# Fitting a nanobody to a Corallococcus thioesterase

A glutamate sits on a surface loop of our target, a PaaI family thioesterase from Corallococcus, and the starting nanobody surrounds it with aromatic side chains. From there, the site spreads across neighbouring strands that mix charged and hydrophobic residues. All the structures and binding effects described here come from computation, and none has been measured.

Target sequence: MTRALTVRSYVDQWLSGEASPPPVVELIGIRLIGYTEGEGKAALPAGKRHHNAMGTVHGGVLCDLADVAIGGAVVSTLNEGESFTTLGLQIEYYHGVVESLLTATAKVVKRGSSVVFCSCRIEDAEGNHVAQMNSTCLIRKPRS

Starting nanobody: EVQLVESGGGLVQAGGSLRLSCVASGITGGLDDVAWYRQPPGNERDWVATILVDWLVYADSVKGRFTVSRDNAKNTLYLQMNSLEPEDTATYYCWDKDRKIWGQGTLVTVSS

The predicted pose of the binder on its target:
Amino acid sequence: MTRALTVRSYVDQWLSGEASPPPVVELIGIRLIGYTEGEGKAALPAGKRHHNAMGTVHGGVLCDLADVAIGGAVVSTLNEGESFTTLGLQIEYYHGVVESLLTATAKVVKRGSSVVFCSCRIEDAEGNHVAQMNSTCLIRKPRS
Amino acid sequence: EVQLVESGGGLVQAGGSLRLSCVASGITGGLDDVAWYRQPPGNERDWVATILVDWLVYADSVKGRFTVSRDNAKNTLYLQMNSLEPEDTATYYCWDKDRKIWGQGTLVTVSS
Repeated sequence: MTRALTVRSYVDQWLSGEASPPPVVELIGIRLIGYTEGEGKAALPAGKRHHNAMGTVHGGVLCDLADVAIGGAVVSTLNEGESFTTLGLQIEYYHGVVESLLTATAKVVKRGSSVVFCSCRIEDAEGNHVAQMNSTCLIRKPRS
Repeated sequence: EVQLVESGGGLVQAGGSLRLSCVASGITGGLDDVAWYRQPPGNERDWVATILVDWLVYADSVKGRFTVSRDNAKNTLYLQMNSLEPEDTATYYCWDKDRKIWGQGTLVTVSS
């Protein structure tokens, strides 16, 4: 019987290719690029399969892309055995996208003992600011 | 001074192939987030392909026909274009996203 992976261990194995991506990430086509202290980066080659009825990338897809990057940023701040869950998120959309490589860069704005505040910027392949997310996450401590 | 210079454009018949190069000068640290774009006559630039670290990513319209690659020892980005169609006619540009630098472009014309 294999022990369940910690959140950080799973993300590291996902990045190395040892573990499969989460099913929703595979479904949409998002890739977690990596994380460093306080930052996470994800990308999506967005195109027709991601379109809303008006022919631009669906806002829900952009939201998921930003949330994956935020997950990377939060993971970078976790102590051993900690996990997290999203409490809330808010996204603003500035620019429609038809087809581009979208890049989400997330930063931890503040980490308290139990709560993490993050922001995330989505850019298109030229570097234009497509969307901005703020998110609040709850840190779950391991049981003593 | 950092510069990007594209080459390899020209006139080619539909179904043909062409290989573009983009040589970067004046850089250190290699080419990590670099892309090919194209601008058809009278239109805006369209994304073609990106190398993001070790990930090779393509626009749907060129997937399976174009291959992007790089040689960091030569600071050069390549675009191999196969099965060319008249719709591929454009000026092709390389873009270094981190340094925010465009090349000057090389014209590709695909005749029917």

Numbering runs sequentially along each chain, without an antibody scheme. The loop glutamate is the target's Glu126, contacted by the binder's Tyr37, Trp95 and Trp102. Each step makes replacements in the current lead, the best design so far.

## Step 1: K97R

The binder's Lys97, in CDR3, forms a salt bridge with the target's Glu123. As a result of K97R, predicted affinity decreases.

No reliable pose emerges. Arginine keeps the charge, so its broader, flatter tip may be the difficulty. The starting design remains the lead.

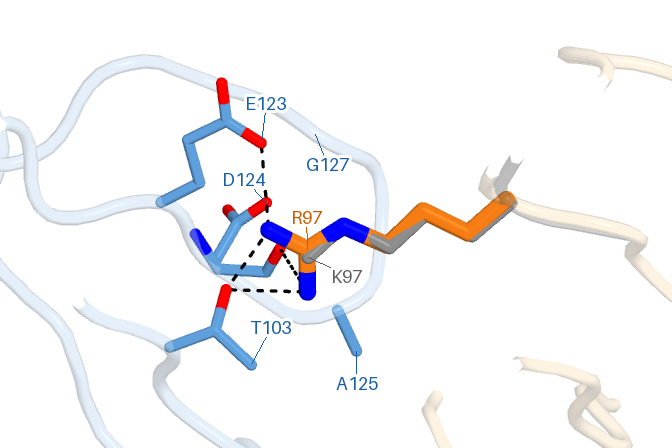
K97R near the target's Thr103 and Glu123, with the old side chain gray, the new one orange and target residues blue. Each close-up shows one of several predicted models, with close polar atoms joined by dashes; the text counts only contacts that most of the models share.

## Step 2: D33K/L52Q/A59S

The binder's Asp33, in CDR1, grazes the target's Lys41. In CDR2, Leu52 rests on the target's Ile33, and Ala59 on its Glu99. Against the target, the D33K/L52Q/A59S form is predicted to perform far worse than the current lead.

Its position on the target is uncertain. Lysine facing lysine could repel, and glutamine is a polar partner for isoleucine, but neither can be singled out. All three replacements are dropped.

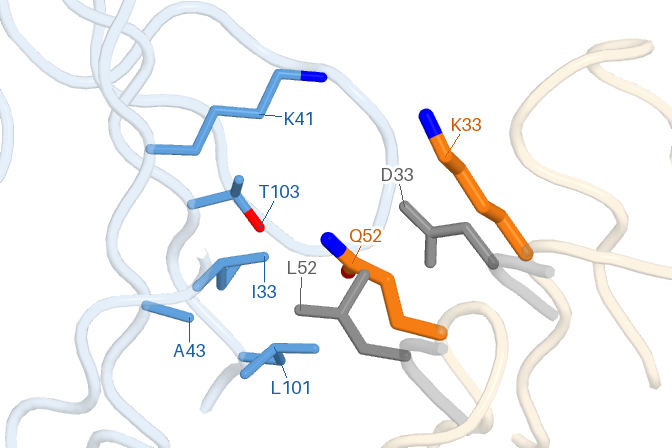
L52Q and D33K beside the target's Ile33 and Lys41.

## Step 3: D33E

Only the binder's Asp33 changes, at the fringe of the target's Lys41. Here's what D33E does to this binder: it raises predicted affinity.

Glu33 forms a salt bridge with Lys41, probably because the extra methylene brings its charge within reach. The binder's Lys97 also gains a hydrogen bond to the backbone of the target's Asp124. D33E joins the lead.

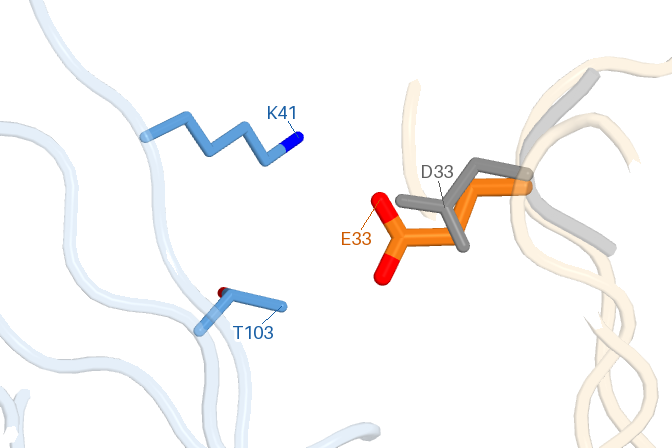
D33E with the target's Lys41 and Thr103.

## Step 4: W55Q/V57F/W95S

In CDR2, the binder's Trp55 covers the target's Arg31, Ile33, Ala43 and Pro45, while Val57 touches Pro45 and Leu101. In CDR3, Trp95 lies against the target's Glu126 and hydrogen-bonds to its Ala125 backbone. Model output for W55Q/V57F/W95S: improved binding to the target.

Phe57 now spans the patch that Trp55 and Val57 shared, and Gln55 hydrogen-bonds to the backbone of the target's Leu32. Ser95 makes no lasting contact, but the binder's Arg45 pairs with Glu126. The credit can't be divided from this step alone, and all three replacements go forward.

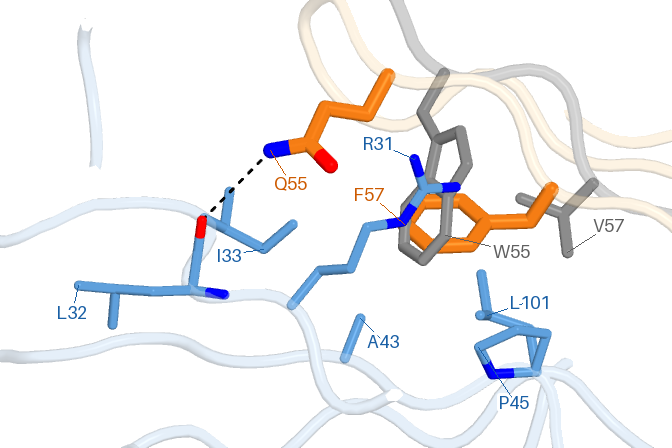
W55Q and V57F over the target's Arg31, Leu32, Ile33, Ala43, Pro45 and Leu101.

## Step 5: Q55W

The binder's Gln55, bonded to the backbone of the target's Leu32, reverts to tryptophan. With Q55W, the binder is expected to bind less tightly.

Trp55 contacts the target's Arg31 and Ile33 without regaining Ala43 or Pro45. With Phe57 on that patch, a second large ring probably adds too little to repay the lost hydrogen bond. Gln55 stays.

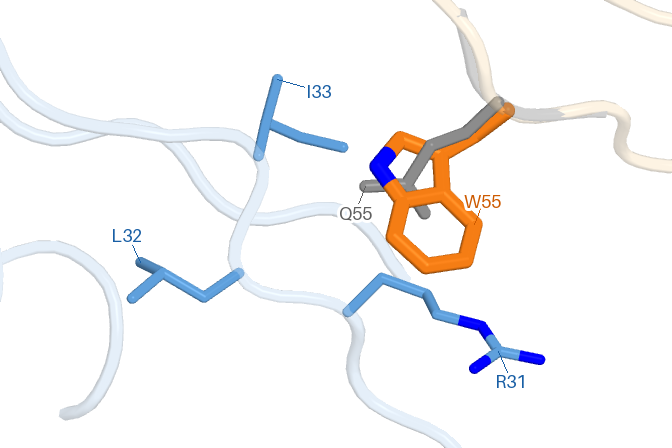
Q55W next to the target's Arg31, Leu32 and Ile33.

## Step 6: S95W

The binder's Ser95, which has no stable partner on the target, reverts to tryptophan. As a result of S95W, computed affinity increases.

Trp95 lies against the target's Glu126 and hydrogen-bonds to the backbone at Ala125 and Glu126. The salt bridge from the binder's Arg45 disappears, but a broad ring with a hydrogen-bond donor seems worth more. The current lead takes Trp95 back.

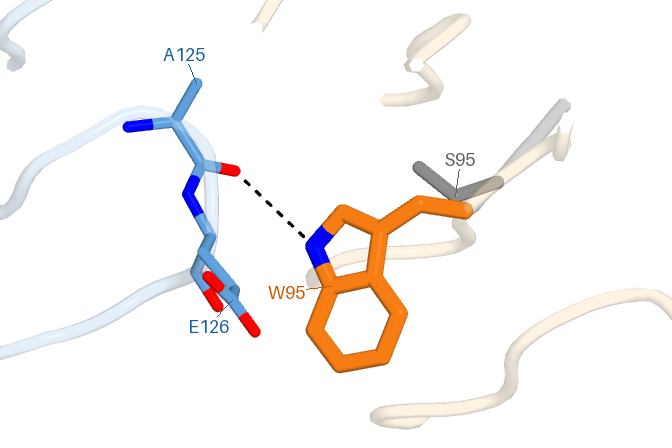
S95W at the target's Ala125 and Glu126.

## Step 7: Q55W/L56I/F57V

The binder's Gln55 now only brushes the target's Arg31, Leu32 and Ile33. Leu56 makes a backbone hydrogen bond to Arg31, and Phe57 covers the target's Arg31, Ala43, Pro45 and Leu101. Against the target, the Q55W/L56I/F57V form is modelled to perform far worse than the current lead.

Trp55 and Val57 resume their original contacts, and Ile56 has no steady partner. This suggests that the patch prefers its ring at position 57, though the effects are entangled. The lead is unchanged.

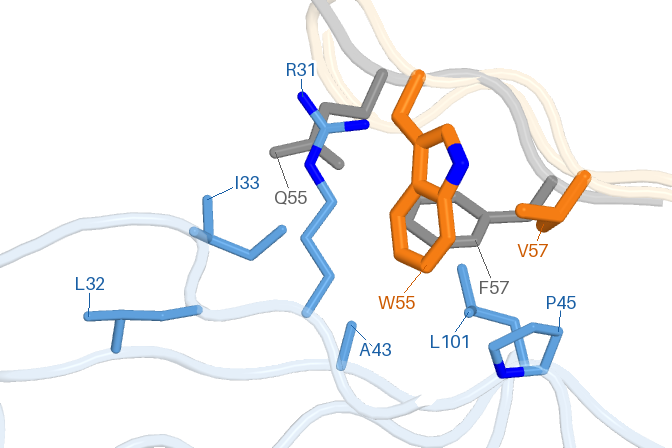
Q55W and F57V against the target's Arg31, Ile33, Ala43, Pro45 and Leu101.

## Step 8: F57Y

The binder's Phe57, lying across the target's Arg31, Ala43, Pro45 and Leu101, gains a hydroxyl. Here's what F57Y does to this binder: it leaves predicted affinity about the same.

Tyr57 keeps only Pro45 and Leu101. The binder also loses its Glu33 salt bridge and Leu56 hydrogen bond, while its Leu52 picks up Leu101. The contacts don't readily explain the tie, though keeping a ring may help. Phe57 stays.

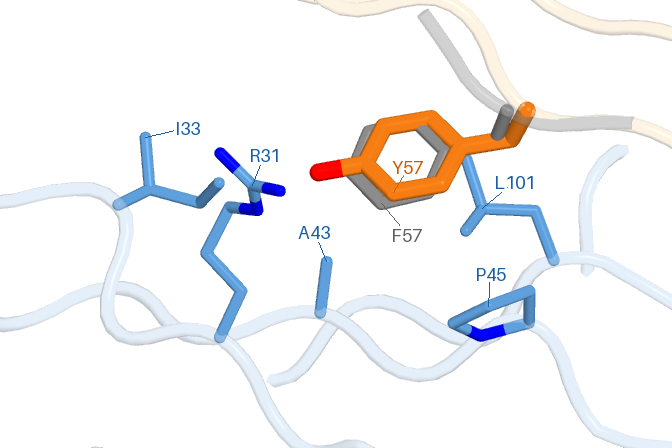
F57Y near the target's Arg31, Ala43, Pro45 and Leu101.

## Step 9: L52V

The binder's Leu52 rests on the target's Ile33. Model output for L52V: essentially unaltered binding to the target.

Val52 still reaches Ile33, so a smaller hydrophobic side chain appears sufficient. With nothing gained, the lead keeps leucine.

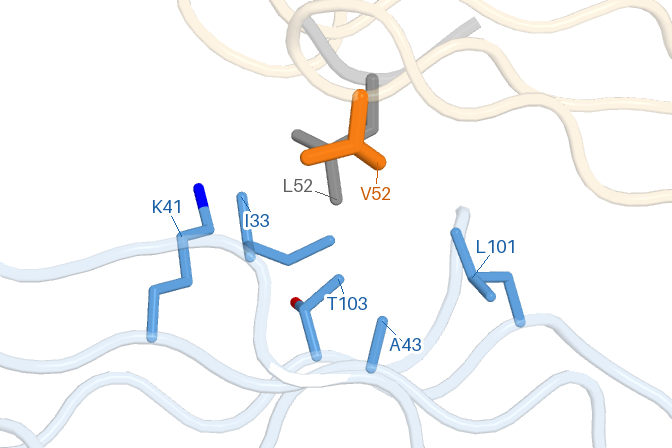
L52V beside the target's Ile33 and Leu101.

## Step 10: E33D

The binder's Glu33, salt-bridged to the target's Lys41, is shortened to aspartate. With E33D, the binder is expected to bind far less tightly.

The complex can't be modelled with confidence. As in step 3, reach probably matters, although step 8 lost the same bridge at no evident cost, so the bridge may not be the whole explanation. Glu33 stays.

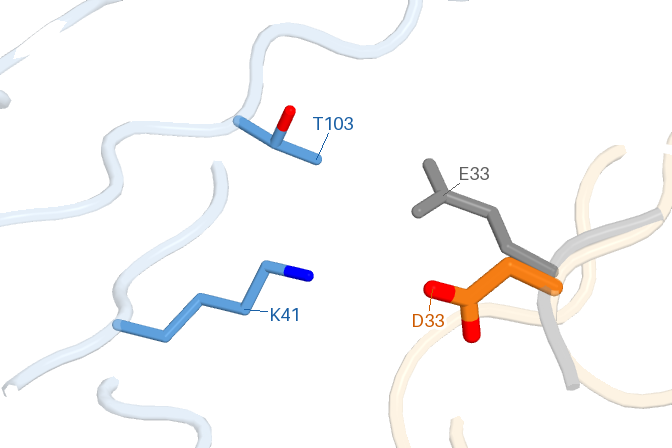
E33D near the target's Lys41 and Thr103, with the variant laid onto the earlier design's pose.

## Step 11: L56I

The binder's Leu56 hydrogen-bonds through its backbone to the target's Arg31. As a result of L56I, predicted affinity roughly holds.

Ile56 only skims Arg31, so the bond seems dispensable. This also suggests that positions 55 and 57 account for the drop in step 7. The lead retains Leu56.

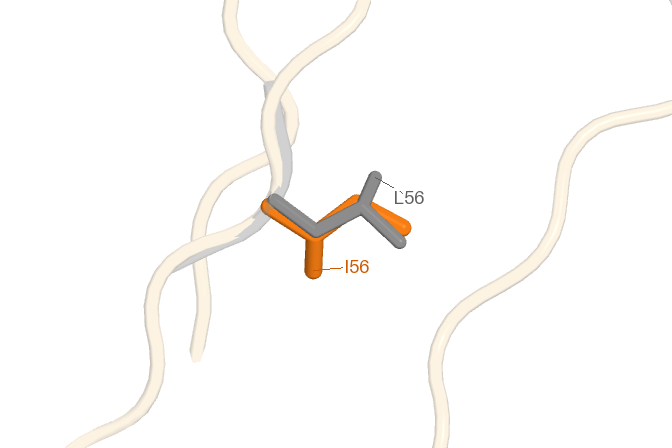
L56I, with no target residue close enough to be drawn.

## Step 12: K97H

The binder's Lys97 now bridges to the target's Glu123, hydrogen-bonds to Thr103 and the Asp124 backbone, and lies against Gly127. Against the target, the K97H form is predicted to perform far worse than the current lead.

No dependable pose is found. Histidine is shorter and mostly neutral, and since arginine also fell short, this spot probably needs both lysine's charge and its slender shape. Lys97 stays.

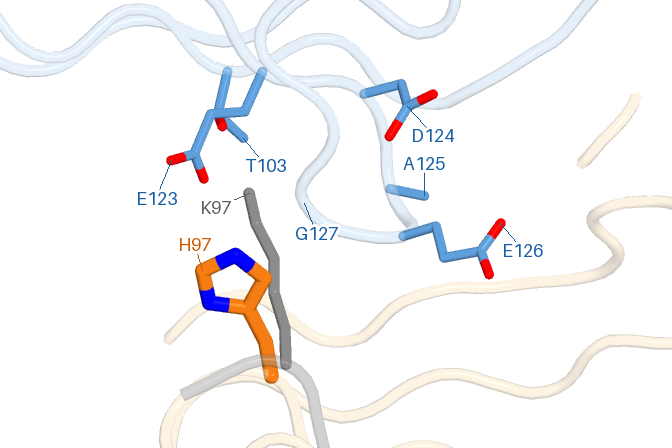
K97H among the target's Thr103, Glu123, Asp124 and Gly127, overlaid on the earlier design's pose.

## Step 13: F57L

Leucine replaces the binder's Phe57 on the target's Arg31, Ala43, Pro45 and Leu101. Here's what F57L does to this binder: it sharply lowers predicted affinity.

The variant has no convincing placement. Since tyrosine was tolerated, the patch likely wants a flat aromatic face, which leucine can't supply. The lead keeps Phe57.

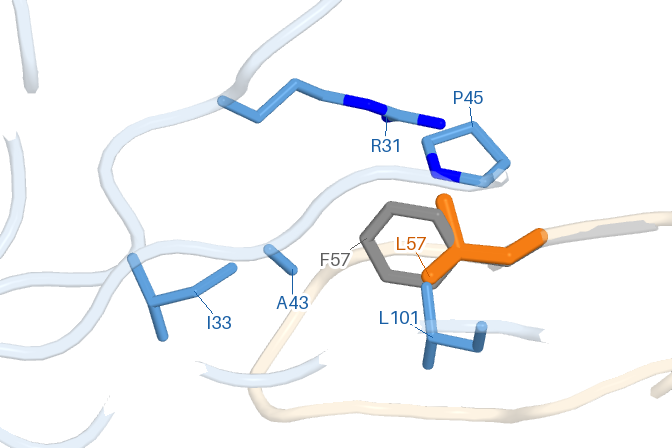
F57L by the target's Arg31, Ala43, Pro45 and Leu101, superimposed on the earlier design's pose.

## Step 14: L52F/F57W/K97S

The binder's Leu52 touches the target's Ile33, Phe57 covers the patch around Pro45, and Lys97 pairs with Glu123. Model output for L52F/F57W/K97S: severely impaired binding to the target.

The pose is again unresolved. Losing lysine is a plausible cause given steps 1 and 12, but the larger rings may also crowd CDR2. None of these replacements is kept.

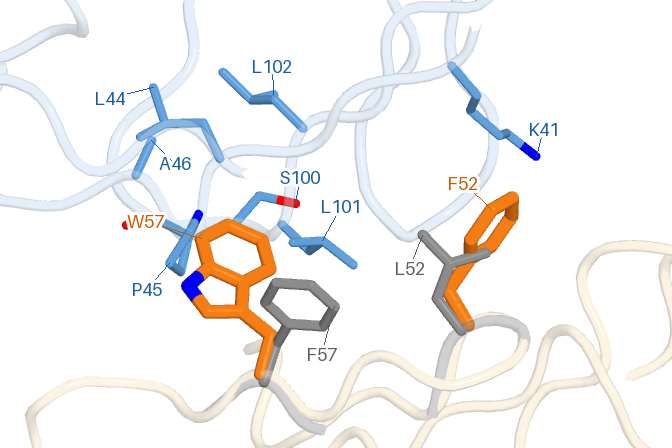
F57W and L52F near the target's Lys41, Pro45 and Leu101, laid onto the earlier design's pose.

## Step 15: W95F

The binder's Trp95 lies against the target's Glu126 and hydrogen-bonds to the Ala125 and Glu126 backbone. With W95F, the binder is expected to bind less tightly.

Phe95 preserves the packing but has no ring NH to donate a hydrogen bond. Together with the serine result, this suggests that both bulk and a donor matter. Trp95 stays.

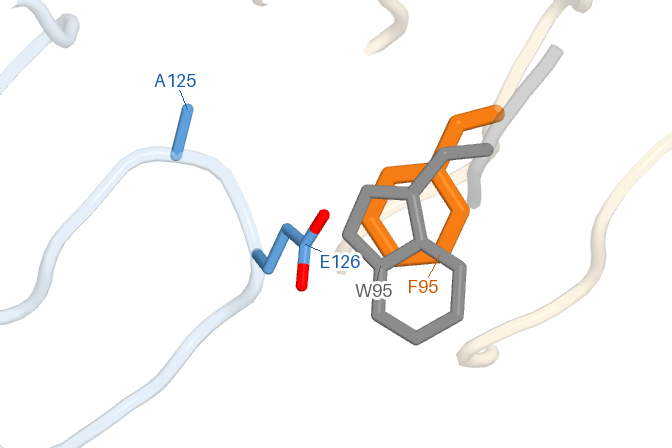
W95F at the target's Ala125 and Glu126.

## The final design

The best design is the one from step 6, which differs from the start by D33E/W55Q/V57F. It is predicted to bind far better than the starting nanobody, with a confidently modelled interface.

Final sequence: EVQLVESGGGLVQAGGSLRLSCVASGITGGLDEVAWYRQPPGNERDWVATILVDQLFYADSVKGRFTVSRDNAKNTLYLQMNSLEPEDTATYYCWDKDRKIWGQGTLVTVSS

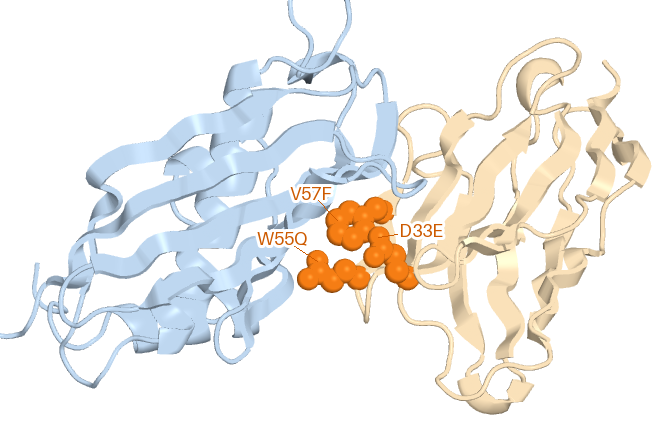
The whole final complex, with the target pale blue, the binder pale orange and the side chains changed by D33E/W55Q/V57F as orange spheres.

## What this target wants

At the target's Glu123–Gly127 loop, the predictions favor a binder with Trp95, for packing and backbone hydrogen bonds, and Lys97, for a slim positive charge. Opposite the target's Lys41, they favor the reach of glutamate at binder position 33. Over the target's Pro45 and Leu101, they favor phenylalanine or tyrosine at 57, with glutamine at 55 beside it. Leucine and valine serve about equally at 52, as do leucine and isoleucine at 56. The binder's Tyr37, Trp47, Thr50, Asp60 and Trp102 also contact the target but were never varied.

The predictions argue against aspartate at binder position 33, tryptophan at 55, leucine at 57, serine or phenylalanine at 95, and arginine or histidine at 97. On this surface, keeping a side chain's charge or hydrophobic character is often not enough, because its length and shape appear to count too.